Antibody variants against Arabidopsis GNAT10

The starting design was an antibody Fv that lay across a largely helical, lysine-rich face of GNAT10, the chloroplastic GCN5-related N-acetyltransferase 10 of Arabidopsis thaliana. Nothing was measured at the bench; all structures and effects on binding were computed.

Target: CASTESLTSLTQNNAAEIELKYLVSQHGWDVRRLNRDDEDEIRRVSLVQAEAFHIPLALFDDFFFMFFQAEVLSALLYKLKNSPPDRYACLVAEQTSETETLSSSSVVGVVDVTAQTESSVLRYFPGVEEYLYVSGLAVSKSQRRKKMASTLLKACDVLCYLWGFKLLALRAYEDDAAARNLYSNAGYSVVETDPLWTSTWIGRKRRVLMSKRFS

Starting design: VH: EVQLVESGGGLVQPGGSLRLSCAASGFTFSDYYIHWVRQAPGKGLEWVAHISPKHGHTYYADSVKGRFTISADTSKNTAYLQMNSLRAEDTAVYYCARESDMPEAFDIWGQGTLVTVSS VL: DIQMTQSPSSLSASVGDRVTITCRASQVISAYLNWYQQKPGKAPKLLIYAASSLQSGVPSRFSGSRSGTDFTLTISSLQPEDFATYYCQQSWDTPHTFGQGTKVEIK

Computed backbone of the complex, before any changes:
């Protein structure tokens, strides 16, 4: 009934929201969605991403890193502002602290998940109209990378299930054996490798499309 | 050669204690989670516990929690399973296993050590 | 705890047969499932990890697949050395539960 739902839904909404805050808690890592109202967390996430993907320059590197981080932050803010909550998430990993104290937990790993409909992926999956794209997997240099990264990837699986998608997809550079092994061991399979001739002399590294099906 | 060798099994009365050892060689011991898996006679495999030797993080199956303690000595490349308050249902072959570089697949196993709890 | 249900519990087959063993998880575990082979008196041996990835040194006649929470180990052409007991094991969450095993016997 509507009246019972009114009182029960307020209580149930609070309990459900609390129960769903952490998507995965394993091996000392808690993975949750980025708090979009926490400006310090957003900046820290942008720093983690920028440090992971920055290509150092010989001269004025600190100056160019500041601009690169500003671009990363701007892209993150754009996605947070303009994406429905069930079609984009920035997932953050923090250490499970049994003595969580005065300060908020420190974010040390991140990954983006975005609903997409790109034909460059869908052409390999007849009958699939959209998929979740995993990108920007980055972990702080000061932390154990294997268990944190795999826990972030498990959280992507949880979102795929919760949002009702049947396909996860990502790309890794062909020459990044560590990343490809990480994804392969998380159940992703190679779908297609860019042809060798498409990336020679134009300065683009070749990438491998990998996917994981849920049905 | 990468290997794990268990020792310390034997016959013990109910309520007794034993300490099993799992000696590692051929790999960097501290970099890998070490697991104990047991198999009762004629039965299937049962996961018991694991430890990260580097960080000391441990986890136990409910059936052994509070009675068994897993530990590691990185200077000796050895993991241990201290089994207290043993029961008849703890009778099994105890294997130690290494988790692979990726999570929770056990790529290297020892040959096992038999623990018999009987009066 | 996540329960893993294997079927069949045993089967008889001849050399050259195609053998299929199934494992069902009690909840979603994504692709976090491993397959092991165990011969009498021996420790288990990892065959398949991440549902479908073949461990180094394992013959290509072994393959794994997943559909939802149903997982399948297939031996395309059974060899004399494949008569053993096979276990699935989920690696989604602790405790890392095993299936009860499937014994493959010579006919």

With each chain numbered sequentially, heavy-chain Glu99, Asp101 and Glu104 in CDR-H3 together formed salt bridges to target Lys146, Lys147 and Lys154. Light-chain Tyr32 and Trp92 also rested against that last lysine, while light-chain Ser30 hydrogen-bonded to target Asp157 and Lys212.

1. The first trial put methionine in place of light-chain Ala31, a CDR-L1 residue that grazed target Ala186 and Gly187. The modelled interface deteriorated sharply, and the starting design was retained. No reliable pose emerged, possibly because a long side chain had no room so near the target's backbone.

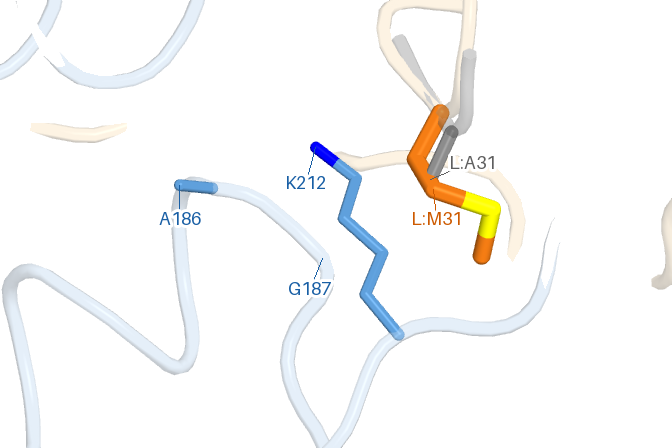
Methionine (orange, new) in place of light-chain Ala31 (gray, old), with target Ala186, Gly187 and Lys212 in blue. Each close-up shows one of several predicted models, with close polar atoms joined by dashes; the discussion ignores those that don't recur across predictions.

2. Serine went in place of both light-chain Ala31 and heavy-chain His55, which leaned on target Arg144 from CDR-H2. The pair was predicted to bind more tightly, giving a new best design so far. Heavy-chain Ser55 made no lasting contact, but light-chain Ser31 hydrogen-bonded to target Lys212 and the backbone of Ala186. A compact hydroxyl group plausibly suited this polar spot, although neither replacement was tested alone.

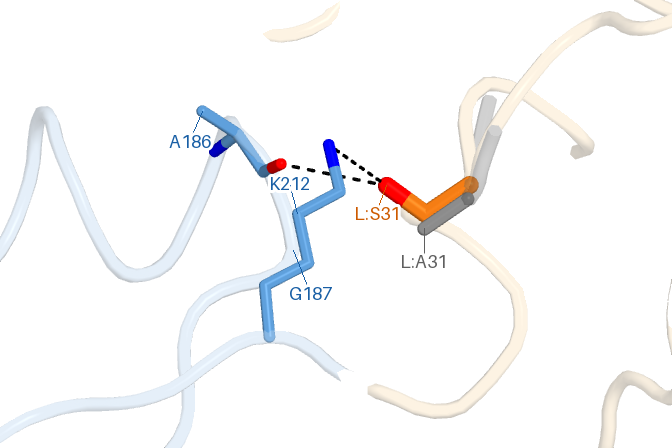
Serine in place of light-chain Ala31, with target Ala186, Gly187 and Lys212.

3. With both serines carried forward, isoleucine was tried in place of light-chain Tyr32, whose ring lay against target Lys154. The variant was far inferior by the score and was dropped. It could not be placed with confidence, suggesting that a short, branched side chain was a poor substitute for a flat ring along the lysine.

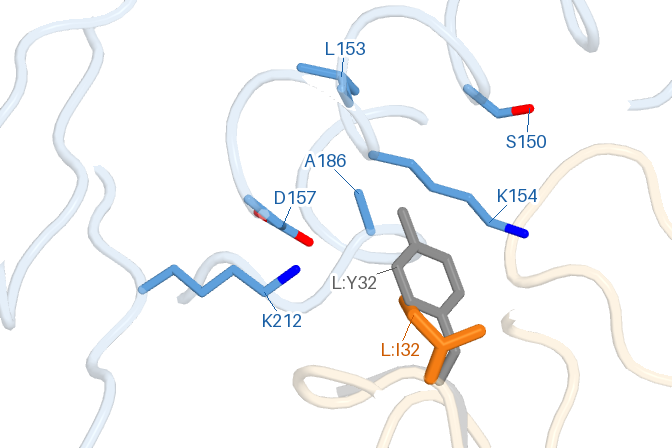
Isoleucine in place of light-chain Tyr32, with target residues including Lys154 and Asp157.

4. Glycine in place of the same light-chain Tyr32 removed the side chain that met target Lys154. The modelled interaction became much weaker than in the best design so far, and no dependable pose was found. As with isoleucine, loss of aromatic packing was a likely cause, perhaps compounded by a looser loop.

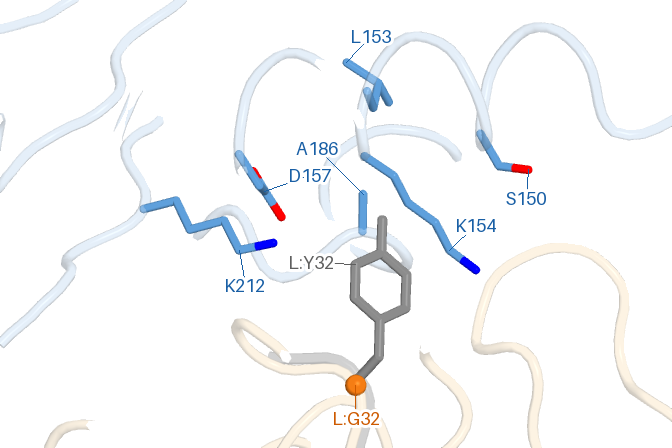
Glycine in place of light-chain Tyr32, with target residues including Ser150 and Lys154.

5. This trial put glycine in place of light-chain Ser30, which sat against target Asp157 and hydrogen-bonded to it and to Lys212. The replacement was predicted to destabilize the complex greatly, so serine stayed. The binding position became uncertain, probably because glycine had no hydroxyl to offer those charged partners.

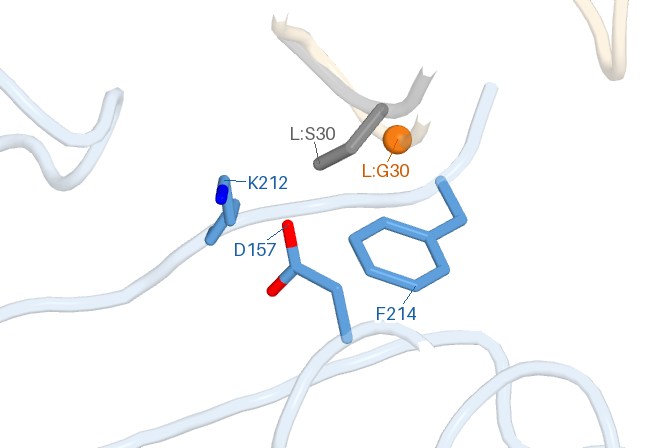
Glycine in place of light-chain Ser30, with target Asp157, Lys212 and Phe214.

6. Tryptophan was tried in place of light-chain Tyr32, the CDR-L1 neighbour of target Lys154. The modelled interface improved, and this became the best design so far. The indole kept the lysine contact, reached target Ser150 and Ala186, and hydrogen-bonded to Asp157; heavy-chain Met102 also gained contact with target Ala149. Taken with isoleucine and glycine, this suggested that the position rewarded a broad aromatic surface, especially one with a well-placed hydrogen-bond donor.

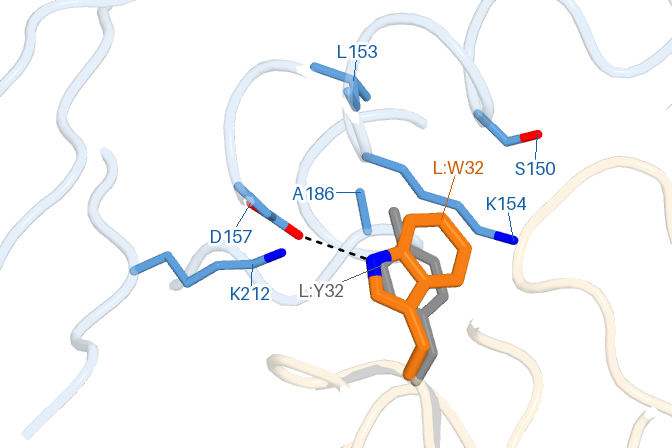
Tryptophan in place of light-chain Tyr32, with target Ser150, Lys154, Asp157 and Ala186 among the residues drawn.

7. On the tryptophan-bearing design, arginine went in place of heavy-chain Tyr32, a CDR-H1 residue with no persistent target contact. This variant was predicted to bind far more weakly and was set aside. It gave no trustworthy pose, and the contacts did not explain the loss, though extra positive charge may have been unwelcome near a basic surface.

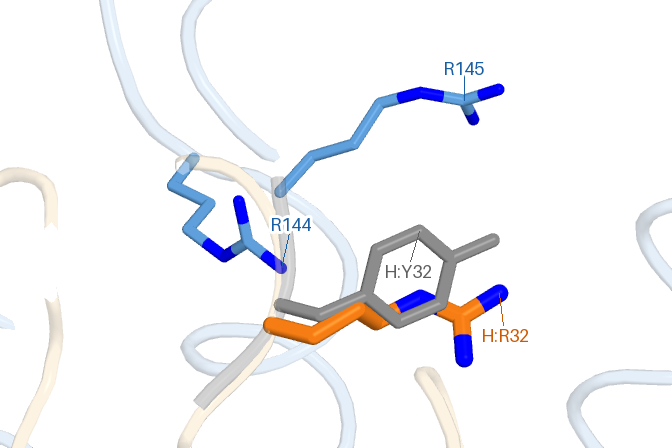
Arginine in place of heavy-chain Tyr32, with target Arg144 and Arg145.

8. Lysine in place of heavy-chain Met102 was combined with aspartate in place of light-chain Trp32. The methionine had nestled among target Ala149, Ser150, Leu153, Leu182, Asn185 and Ala186, while the tryptophan had engaged Ser150, Lys154, Asp157 and Ala186. The modelled interface deteriorated severely, and neither replacement was kept. No convincing pose remained. Burying a charge among leucines, or trading a ring for an acid near target Asp157, could each have been costly.

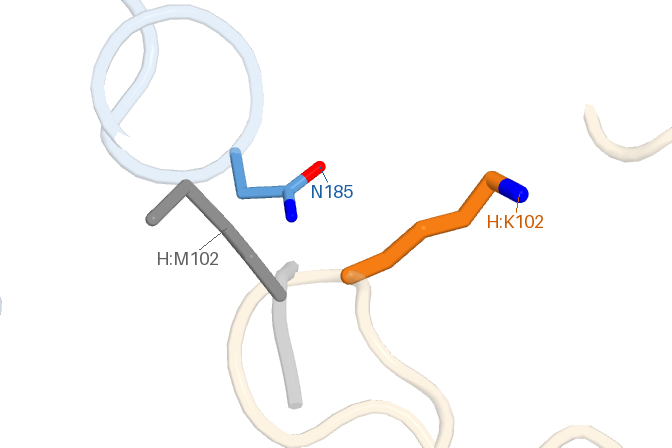
Lysine in place of heavy-chain Met102, with target Asn185 and the old binder laid onto the new pose.

9. In CDR-H2, threonine went in place of heavy-chain His50, which had no regular target partner, and glutamine in place of heavy-chain His57, which rested on target Gly28. The modelled interaction was essentially unchanged, and both histidines stayed. The threonine found no partner either, and the glutamine only brushed target His27 and Gly28. New hydrogen bonds from heavy-chain Lys54 and light-chain Arg66 to the target backbone, at Arg144 and Phe214 respectively, may have offset the lighter packing.

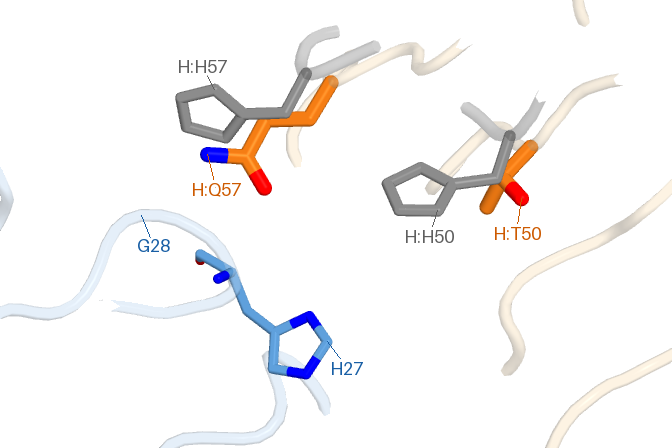
Glutamine and threonine in place of heavy-chain His57 and His50, with target His27 and Gly28.

10. Tryptophan in place of the unengaged heavy-chain His50 accompanied threonine in place of light-chain Asp93, which hydrogen-bonded to target Gln26 from CDR-L3. By the score, the result was about level with the best design so far, which was retained. The tryptophan made no stable contact, and the threonine merely skimmed target Thr4, Glu5, Ser6 and Gln26. Heavy-chain Asp31 and Tyr33 gained contacts with target Lys146 and His27 respectively, perhaps balancing the lost bond.

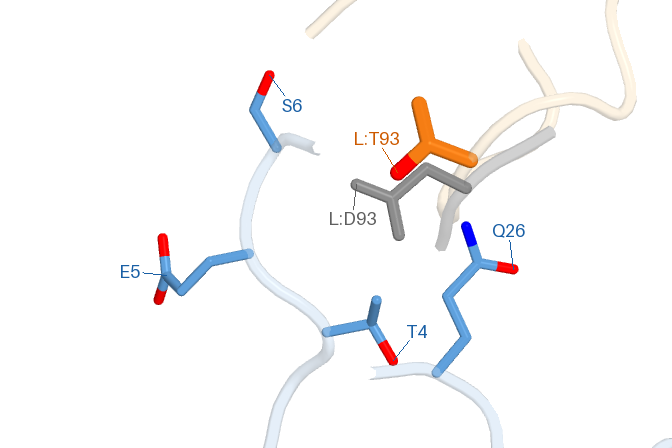
Threonine in place of light-chain Asp93, with target Thr4, Glu5, Ser6 and Gln26.

11. Leucine was put in place of light-chain Ala50, a CDR-L2 residue in faint contact with target Ser184, Asn185 and Gly187. It was predicted to destabilize the complex markedly, so alanine remained. The pose was unresolved; most likely the gap was too narrow for leucine.

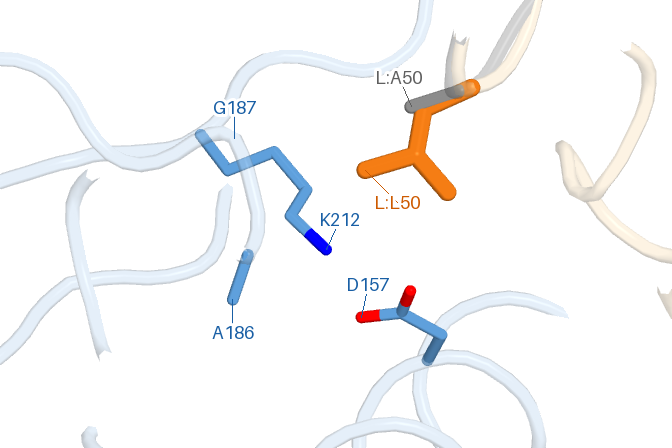
Leucine in place of light-chain Ala50, with target Asp157, Ala186, Gly187 and Lys212 and the old binder laid onto the new pose.

12. Tyrosine went in place of heavy-chain His50 and aspartate in place of heavy-chain Ser52, neither of which consistently touched the target. The modelled interaction got stronger, making this the best design so far. The tyrosine grazed target His27, while the aspartate lay against Lys146 in a salt bridge. Heavy-chain Ser30 and Tyr33 also closed on that lysine, and target His27 gained packing from the same Tyr33 but lost its hydrogen bond to heavy-chain Glu104. Charge pairing was a plausible explanation, though the two replacements were not separated.

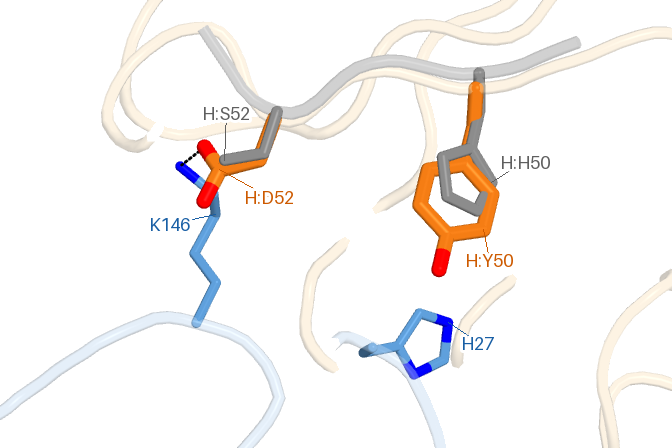
Aspartate and tyrosine in place of heavy-chain Ser52 and His50, with target His27 and Lys146.

13. That design received threonine in place of heavy-chain His57, now against target His27, and leucine in place of heavy-chain Met102, in the patch around target Leu153 and Leu182. Predicted binding hardly moved, and neither was adopted. The threonine lost contact, while the leucine held most of the patch but missed target Ala149 and Leu153. Other contacts came and went, and the patch appeared to tolerate another nonpolar residue of similar size.

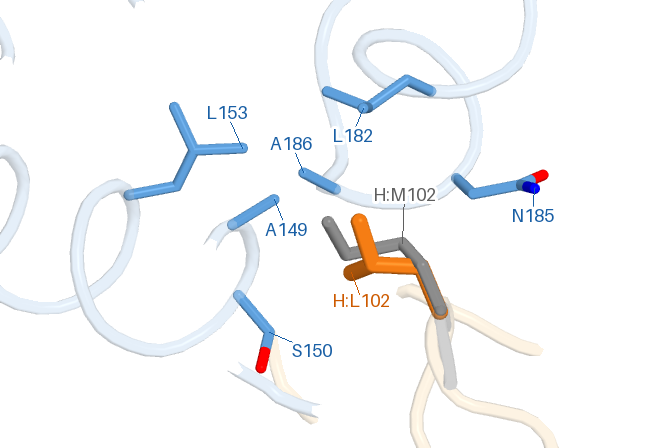
Leucine in place of heavy-chain Met102, with target residues including Ser150, Leu153 and Leu182.

14. Tryptophan in place of heavy-chain Asp101, which touched target Lys146 and hydrogen-bonded to the Lys147 backbone, came with histidine in place of light-chain Thr94, which rested on target His27. The variant was inferior by the score and was discarded. The tryptophan lay against both lysines, and the histidine scarcely reached target His27. Target Lys146 gained a salt bridge to heavy-chain Asp31 but lost the one to heavy-chain Asp52, along with contacts from heavy-chain Ser30 and Tyr33. This rearrangement may have outweighed the gains, although either replacement could have been responsible.

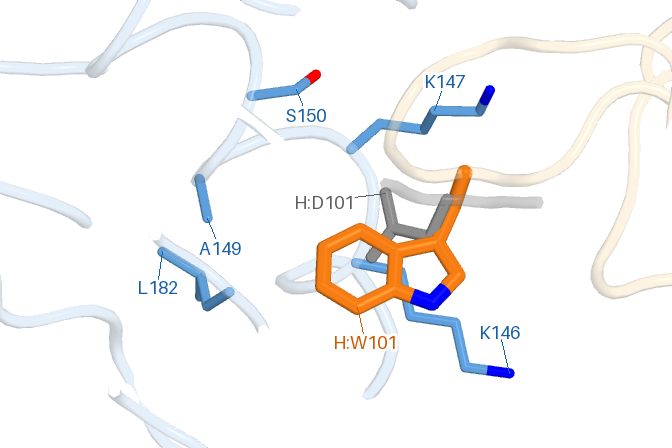
Tryptophan in place of heavy-chain Asp101, with target residues including Lys146 and Lys147.

The best design overall came from trial 12 and was predicted to bind far more tightly than the start, with a confidently modelled interface. It carried heavy-chain Tyr50, Asp52 and Ser55, and light-chain Ser31 and Trp32.

Final design: VH: EVQLVESGGGLVQPGGSLRLSCAASGFTFSDYYIHWVRQAPGKGLEWVAYIDPKSGHTYYADSVKGRFTISADTSKNTAYLQMNSLRAEDTAVYYCARESDMPEAFDIWGQGTLVTVSS VL: DIQMTQSPSSLSASVGDRVTITCRASQVISSWLNWYQQKPGKAPKLLIYAASSLQSGVPSRFSGSRSGTDFTLTISSLQPEDFATYYCQQSWDTPHTFGQGTKVEIK

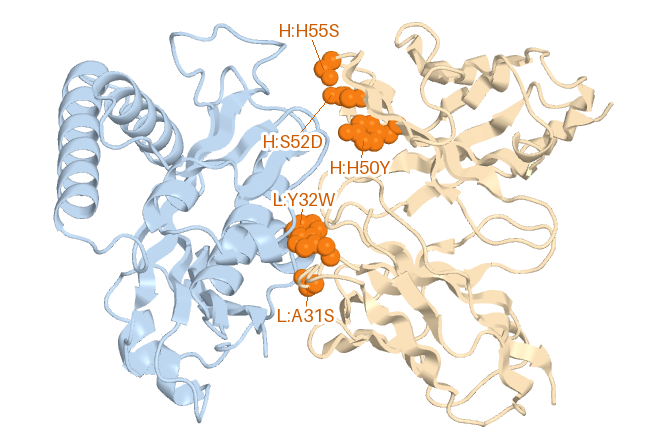
The final complex, with the target pale blue, the binder pale orange and side chains differing from the start as orange spheres.

Against this target, the predictions favored acids at heavy-chain 52, 99 and 104, facing target Lys146, Lys147 and Lys154, and methionine or leucine at heavy-chain 102 for the patch around target Leu182. On the light chain, they favored large aromatics at 32 and 92 against target Lys154, and serines at 30 and 31 to share hydrogen bonds with target Asp157, Lys212 and the Ala186 backbone. They disfavored bulk at light-chain 31 or 50, glycine at light-chain 30, loss of the ring at light-chain 32, and arginine at heavy-chain 32. Lysine at heavy-chain 102 and tryptophan at heavy-chain 101 also looked risky, though each was seen only alongside another replacement.